Designing a minibinder against the molybdopterin synthase sulfur carrier subunit

The target is a bacterial molybdopterin synthase sulfur carrier subunit, a small protein that delivers sulfur during molybdenum cofactor synthesis.

Target sequence: MNSKRIHIQYYAFFRELCGRSEEILETSAQSPSEIFKQFQRRYPSSLSQQDIKVAVNDEFVSWSTVLQDGDSVAFIPPVAGG

Starting binder, 92 residues: SHRKMFKVWKEIEDLTPEELKEEILKLAKEDPETAAYALILASMPEYNPDNYDEEPLSFLEEKYVPRYLSDASEEEREKVKEALRKVLKDLQ

Structure prediction before any mutation:
């Protein structure tokens, strides 16, 4: 099957929302957008994909970026004052 | 670069609003390019092209530079504005 291991780093708002700083997912998701939709079902919040950015392997990327096995993903909330 | 922007974000993500203003003022003196990245990151929730017709540079220079750098010198503000132009071009 096309499952892959994705490392998620949780910062600020997202760390507080889910109660952990990191997680390893085994998932068939192909993009950060798909990962975020799965996350939102587990942890509902008012922040949408349009309100935040995403980074893969320490670089801001498009939400449609194709994920690879072992990639590190981080959801990037607004900094203070937002 | 998008990698540099992430590095800057990691350095400021835990700051309170007051700490962020202090850091941006310090960076305007020491590293205007990093200050520019920090201003772009601070603008994220307010700057949404679906909601505004403004160009990103105009929005940042007219709203965020005064918000964070009103206590900086004119020379420091101008260096950050120049850095904003360079960084936004690089990020395109």
């Amino acid at each position: 099957m096309n499952s892959k291991r994705i490392h998620i780093q949780y910062y600020a708002f997202f760390r507080e929302l889910c109660g952990r700083s990191e997680e390893i997912l085994e998932t068939s998701a192909q993009s950060p957008s798909e990962i975020f939709k799965q996350f939102q079902r587990r942890y509902p919040s008012s922040l949408s994909q349009q309100d935040i950015k995403v980074a893969v392997n320490d670089e801001f990327v498009s939400w449609s970026t194709v994920l690879q096995d072992g990639d590190s993903v981080a959801f990037i909330p607004p900094v203070a004052g937002g | 670069s998008h990698r540099k922007m992430f590095k800057v974000w990691k350095e400021i993500e835990d700051l309170t609003p007051e700490e962020l203003k202090e850091e941006i003022l310090k960076l305007a003196k020491e590293d205007p390019e990093t200050a520019a990245y920090a201003l772009i990151l601070a603008s994220m929730p307010e700057y949404n092209p679906d909601n505004y017709d403004e160009e990103p540079l105009s929005f940042l220079e007219e709203k965020y530079v005064p918000r964070y750098l009103s206590d900086a010198s004119e020379e420091e503000r101008e260096k950050v504005k120049e850095a904003l132009r360079k960084v936004l071009k690089d990020l395109q």

The target's site combines a hydrophobic patch (Y11, A55, F60, I76), charged residues nearby (R15, K53, D58, E59) and a tail running from P77 to G82. The starting binder lays its first helix across the patch, with further contacts from helices 2 and 3. All structures and binding effects here are computed predictions, not measurements. Each trial makes two substitutions in the running best binder, and they are carried forward only after a predicted gain.

1. H2N and R3A alter helix 1, where H2 rests on target E59 and F60, and R3 forms a salt bridge with E59 and a hydrogen bond to the target's N57 backbone. Predicted binding is essentially unchanged. N2 keeps both contacts, while A3 merely lies against E59. A new salt bridge from binder D50 to target K53 may compensate.

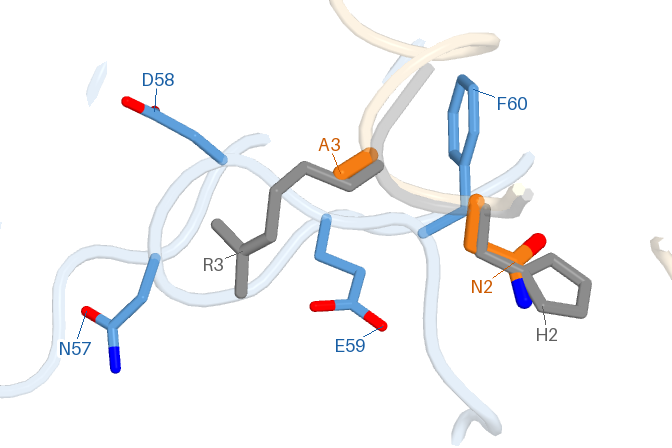
H2N and R3A beside target N57, D58, E59 and F60, with old side chains gray, new ones orange and target residues blue. The close-ups each come from a single predicted structure, whose polar contacts are dashed; the text counts only contacts that most of the models share.

2. K10T replaces a lysine grazing target Y11, and L41V shortens a helix 3 leucine lying on target F60. The result is a large predicted loss. T10 has no steady contact, and V41 only brushes target V79. The shorter side chains probably leave the patch poorly covered.

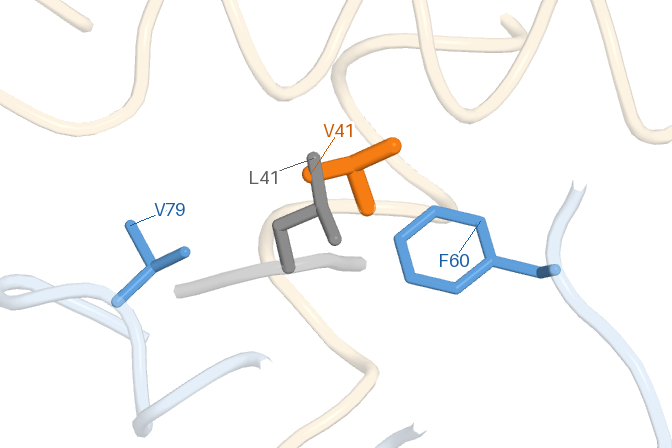
L41V with target F60 and V79.

3. H2R changes the histidine on target E59 and F60, and P17F a helix 2 proline on target A80. The prediction hardly moves. R2 keeps the same partners and F17 shifts to target G81, suggesting that both positions have room for larger residues.

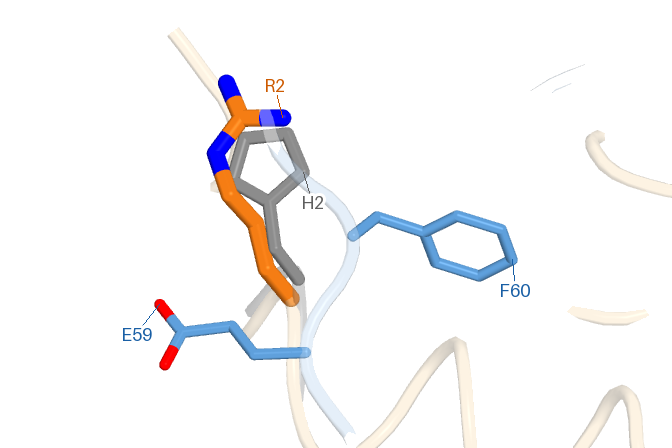
H2R with target E59 and F60.

4. E13D and L15A shorten two loop residues, the first lightly touching target Y11, A12 and V79, the second target A80. A predicted loss follows. D13 reaches only Y11, while A15 still skims A80. Reach at position 13 may matter, but such faint contacts explain little.

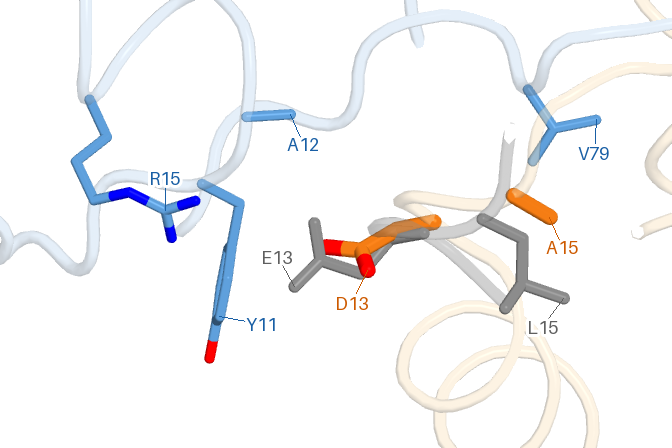
E13D and L15A near target Y11, A12, R15 and V79.

5. E13M replaces that same glutamate, and L41I the leucine on target F60. Together they are predicted to be neutral. M13 and binder K10 settle against target Y11, and I41 trades F60 for target V79. A hydrophobic residue of leucine's size at position 41 can apparently find another partner.

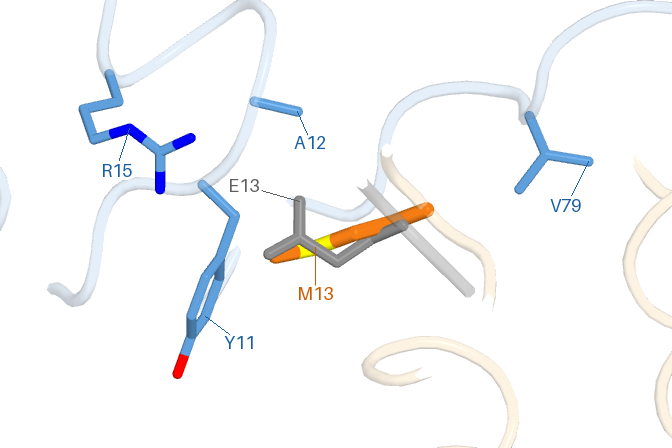
E13M near target Y11, A12, R15 and V79.

6. W9R removes a helix 1 tryptophan covering target Y11, F60 and I76, while P45T removes a helix 3 proline on target P78. The predicted loss is large, and the binder can no longer be placed reliably. A charge on the hydrophobic patch is a likely cause, though P45T may contribute.

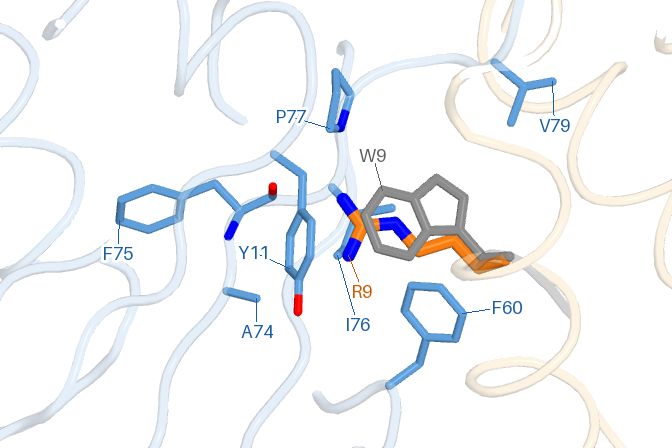
W9R overlaid on the earlier pose, near target Y11, F60 and I76.

7. F6K replaces the helix 1 ring contacting target A55, D58, F60 and I76, and D50S changes a loop residue with no stable partner. This too brings a large predicted loss and an uncertain placement. Burying lysine's charge where phenylalanine sat is probably costly.

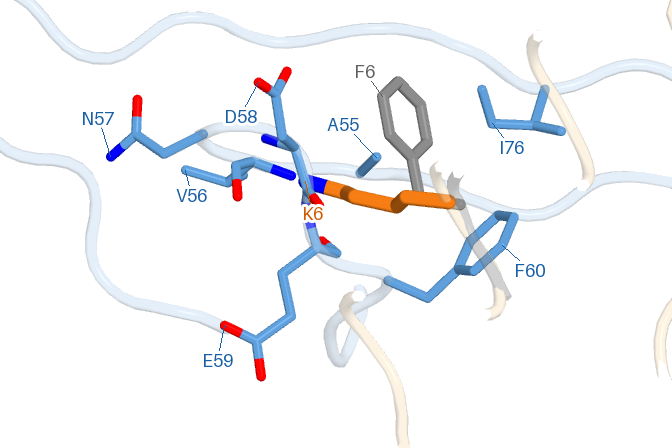
F6K overlaid on the earlier pose, near target A55, D58, F60 and I76.

8. W9Y changes the ring on target Y11, F60 and I76, and P45G the proline on target P78. The pair yields a predicted gain and becomes the running best. Y9 keeps Y11 and I76 and exchanges F60 for target V79, while G45 scarcely reaches P78. Binder F6 adds target Y11 and A74, and binder K10 also meets Y11. The smaller ring may let helix 1 sit closer, although glycine's contribution cannot be separated.

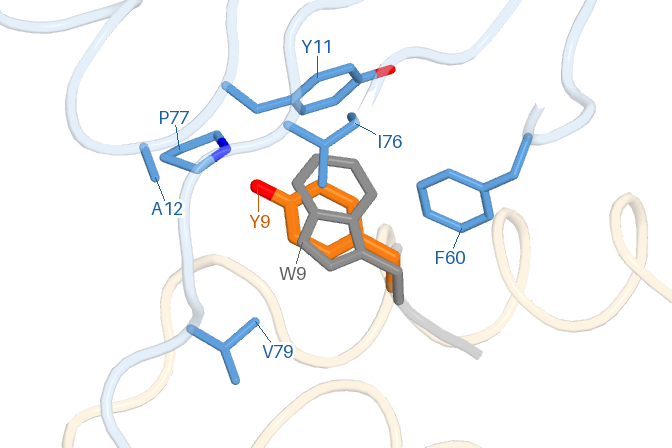
W9Y among target Y11, F60, I76 and V79.

9. P17A and L20F alter helix 2, where P17 sits by target A80 and L20 now only skims target V79, A80 and G81. The outcome is a predicted loss. F20 leans on V79, and A17 grazes target A80 and G82. The added ring may not make up for proline's fit and rigidity.

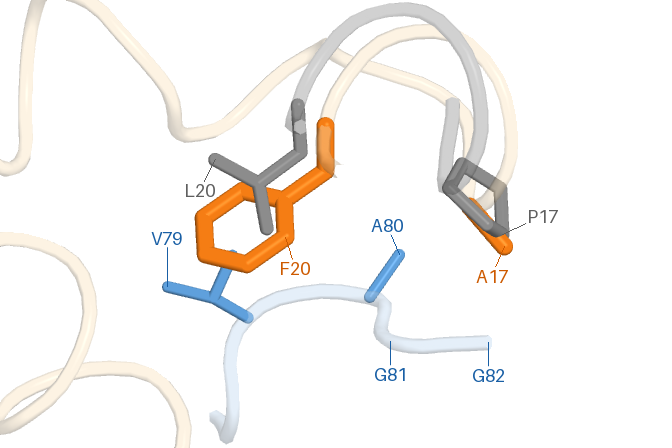
L20F and P17A along target V79 to G82.

10. R3A removes the arginine bonded to target N57 and E59, and D14F a loop aspartate now salt-bridged to target R15. They produce a predicted loss. A3 barely reaches the target, and F14 lies against R15 without pairing its charge. Since R3A is tolerated in trial 1, suspicion falls on D14F, though the surrounding design differs.

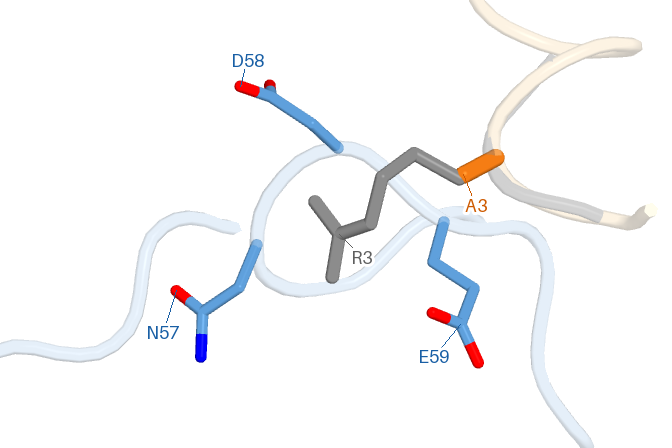
R3A with target N57, D58 and E59.

11. R3T changes the same arginine, and K10S the lysine resting on target Y11. Here the predicted loss is large. T3 only brushes target D58 and E59, and S10 has no lasting contact. Together with trial 2, this suggests that lysine's long carbon chain usefully covers Y11, though neither trial isolates it.

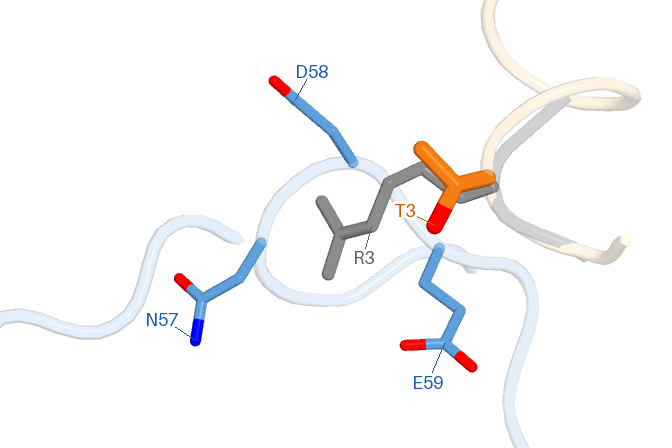
R3T with target N57, D58 and E59.

12. L20E replaces the leucine skimming the target's tail, and R67P a helix 4 arginine just touching target G82. The variant shows a predicted loss. E20 hydrogen-bonds to the backbone of target G81, while P67 has no steady contact. Proline may disturb the helix, or the new bond may not repay stripping water from glutamate.

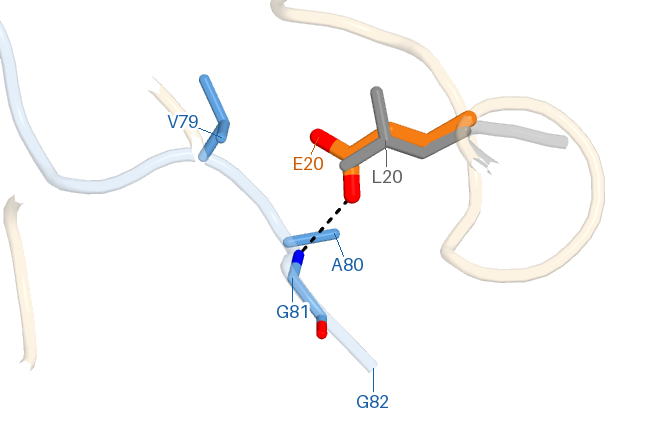
L20E along target V79 to G82.

13. Y9M removes the ring on target Y11, I76 and V79, and L41A truncates the leucine on target F60. A large predicted loss results, and the binder sits differently. M9 retains Y11 and I76, but A41 loses contact. Hydrophobic bulk at these positions probably helps fix the orientation.

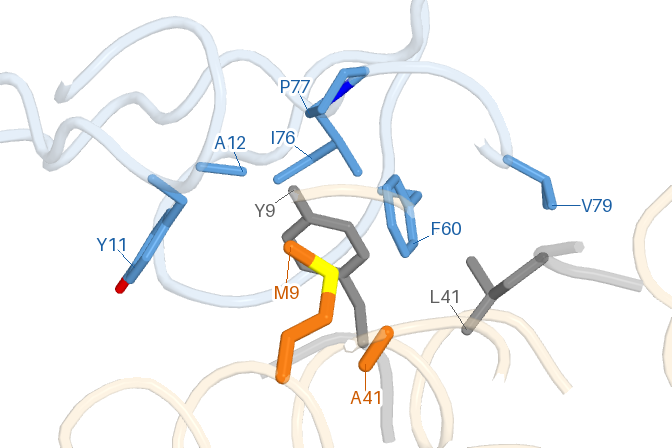
Y9M and L41A with target Y11, F60, I76 and V79.

14. H2S changes the histidine lying on target E59 and F60 and sharing a backbone hydrogen bond with F60, while Y9W reverts the tyrosine on target Y11, I76 and V79. This is a predicted loss. S2 keeps the packing but not the bond, W9 swaps V79 for F60, and binder F6 loses target Y11 and A74. That reverses contacts seen in trial 8, supporting tyrosine as the better fit.

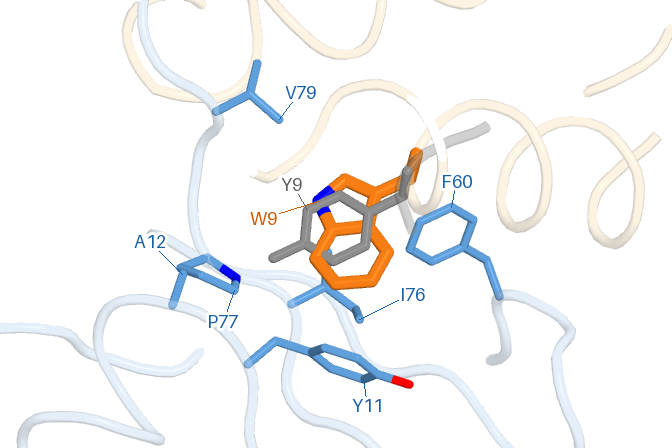
Y9W among target Y11, F60, I76 and V79.

15. F6I replaces the ring spanning target Y11, A55, D58, F60, A74 and I76, and Y68E a helix 4 tyrosine grazing target G81 and G82. The pair incurs a large predicted loss. I6 misses Y11 and A74, and binder R3 and L41 lose target N57 and F60 respectively, despite new contacts along the tail. Position 6 seems to need the ring's shape as well as its hydrophobicity.

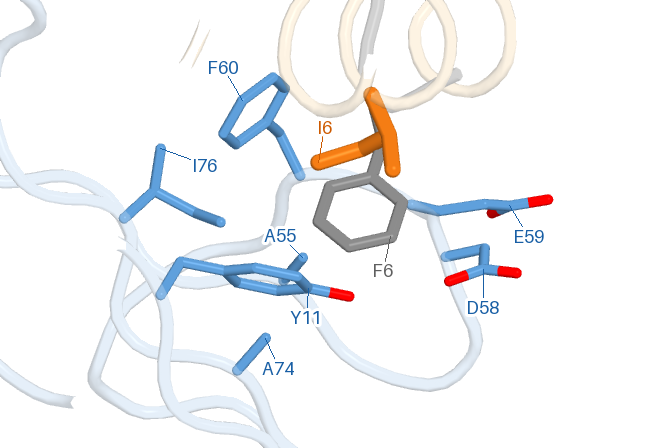
F6I among target Y11, A55, F60, A74 and I76.

16. N51I, in a loop, and P56Y, in helix 4, change residues without steady target contacts. They give a predicted gain and join the running best. Neither new side chain engages the target, but binder N48 now hydrogen-bonds to target K53 and the backbone of target Q50 and I52. The effect is presumably indirect, perhaps through a repositioned loop.

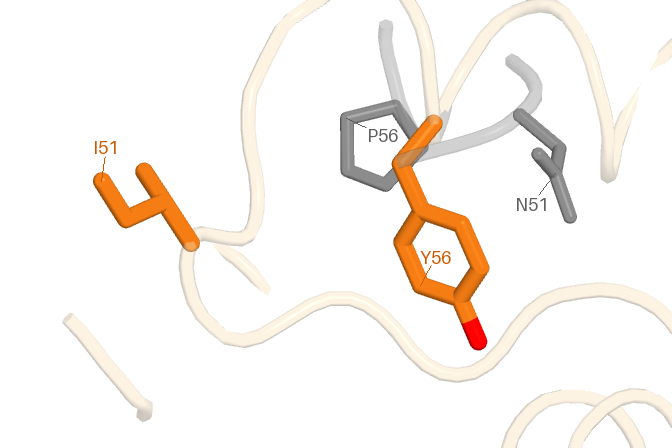
N51I and P56Y, with the earlier binder overlaid on the variant's pose and no target residue near enough to draw.

17. D14S removes the aspartate paired with target R15, and N48L the asparagine bonded to target Q50, I52 and K53. The prediction is a loss. S14 hardly meets R15, and L48 rests on target D51, I52 and K53 without hydrogen bonds. Nonpolar packing appears not to replace these polar interactions.

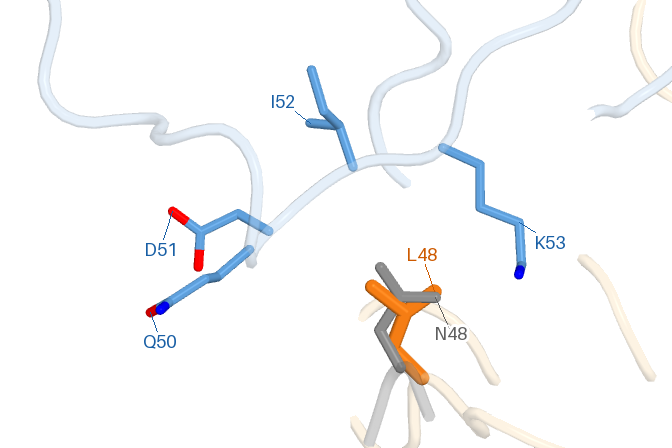
N48L with target Q50, D51, I52 and K53.

The overall best comes from trial 16 and carries W9Y, P45G, N51I and P56Y. It shows a large predicted gain over the start, with a confidently modelled interface.

Final binder: SHRKMFKVYKEIEDLTPEELKEEILKLAKEDPETAAYALILASMGEYNPDIYDEEYLSFLEEKYVPRYLSDASEEEREKVKEALRKVLKDLQ

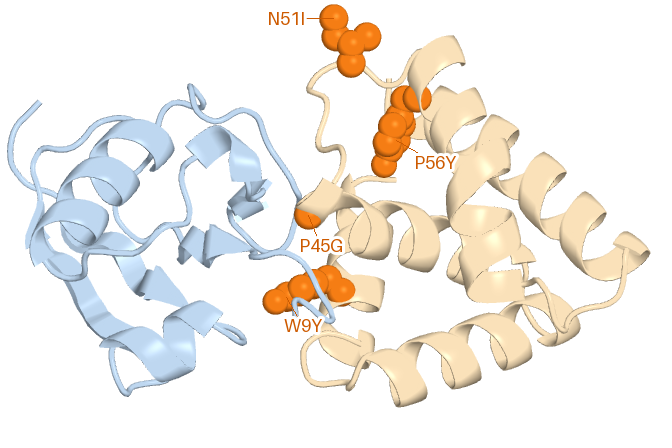
The final complex, with the target pale blue, the binder pale orange and side chains that differ from the start as orange spheres.

Against this target, the predictions favor a helix that fits closely over the hydrophobic patch, with phenylalanine at binder position 6, tyrosine at 9 and a long side chain such as lysine at 10, supported by a leucine-sized hydrophobic residue at 41. Around that core they favor matched polar groups: aspartate at 14 facing target R15, and asparagine at 48 bonding to target Q50, I52 and K53, apparently helped by binder I51 and Y56. Binder R3 adds bonds to target N57 and E59, though it is dispensable in one setting. Because substitutions come in pairs, these assignments remain inferences. The predictions disfavor placing a charge or losing the ring at 6 or 9, shortening 10 or 41, and exchanging the polar contacts at 14 and 48 for hydrophobic ones.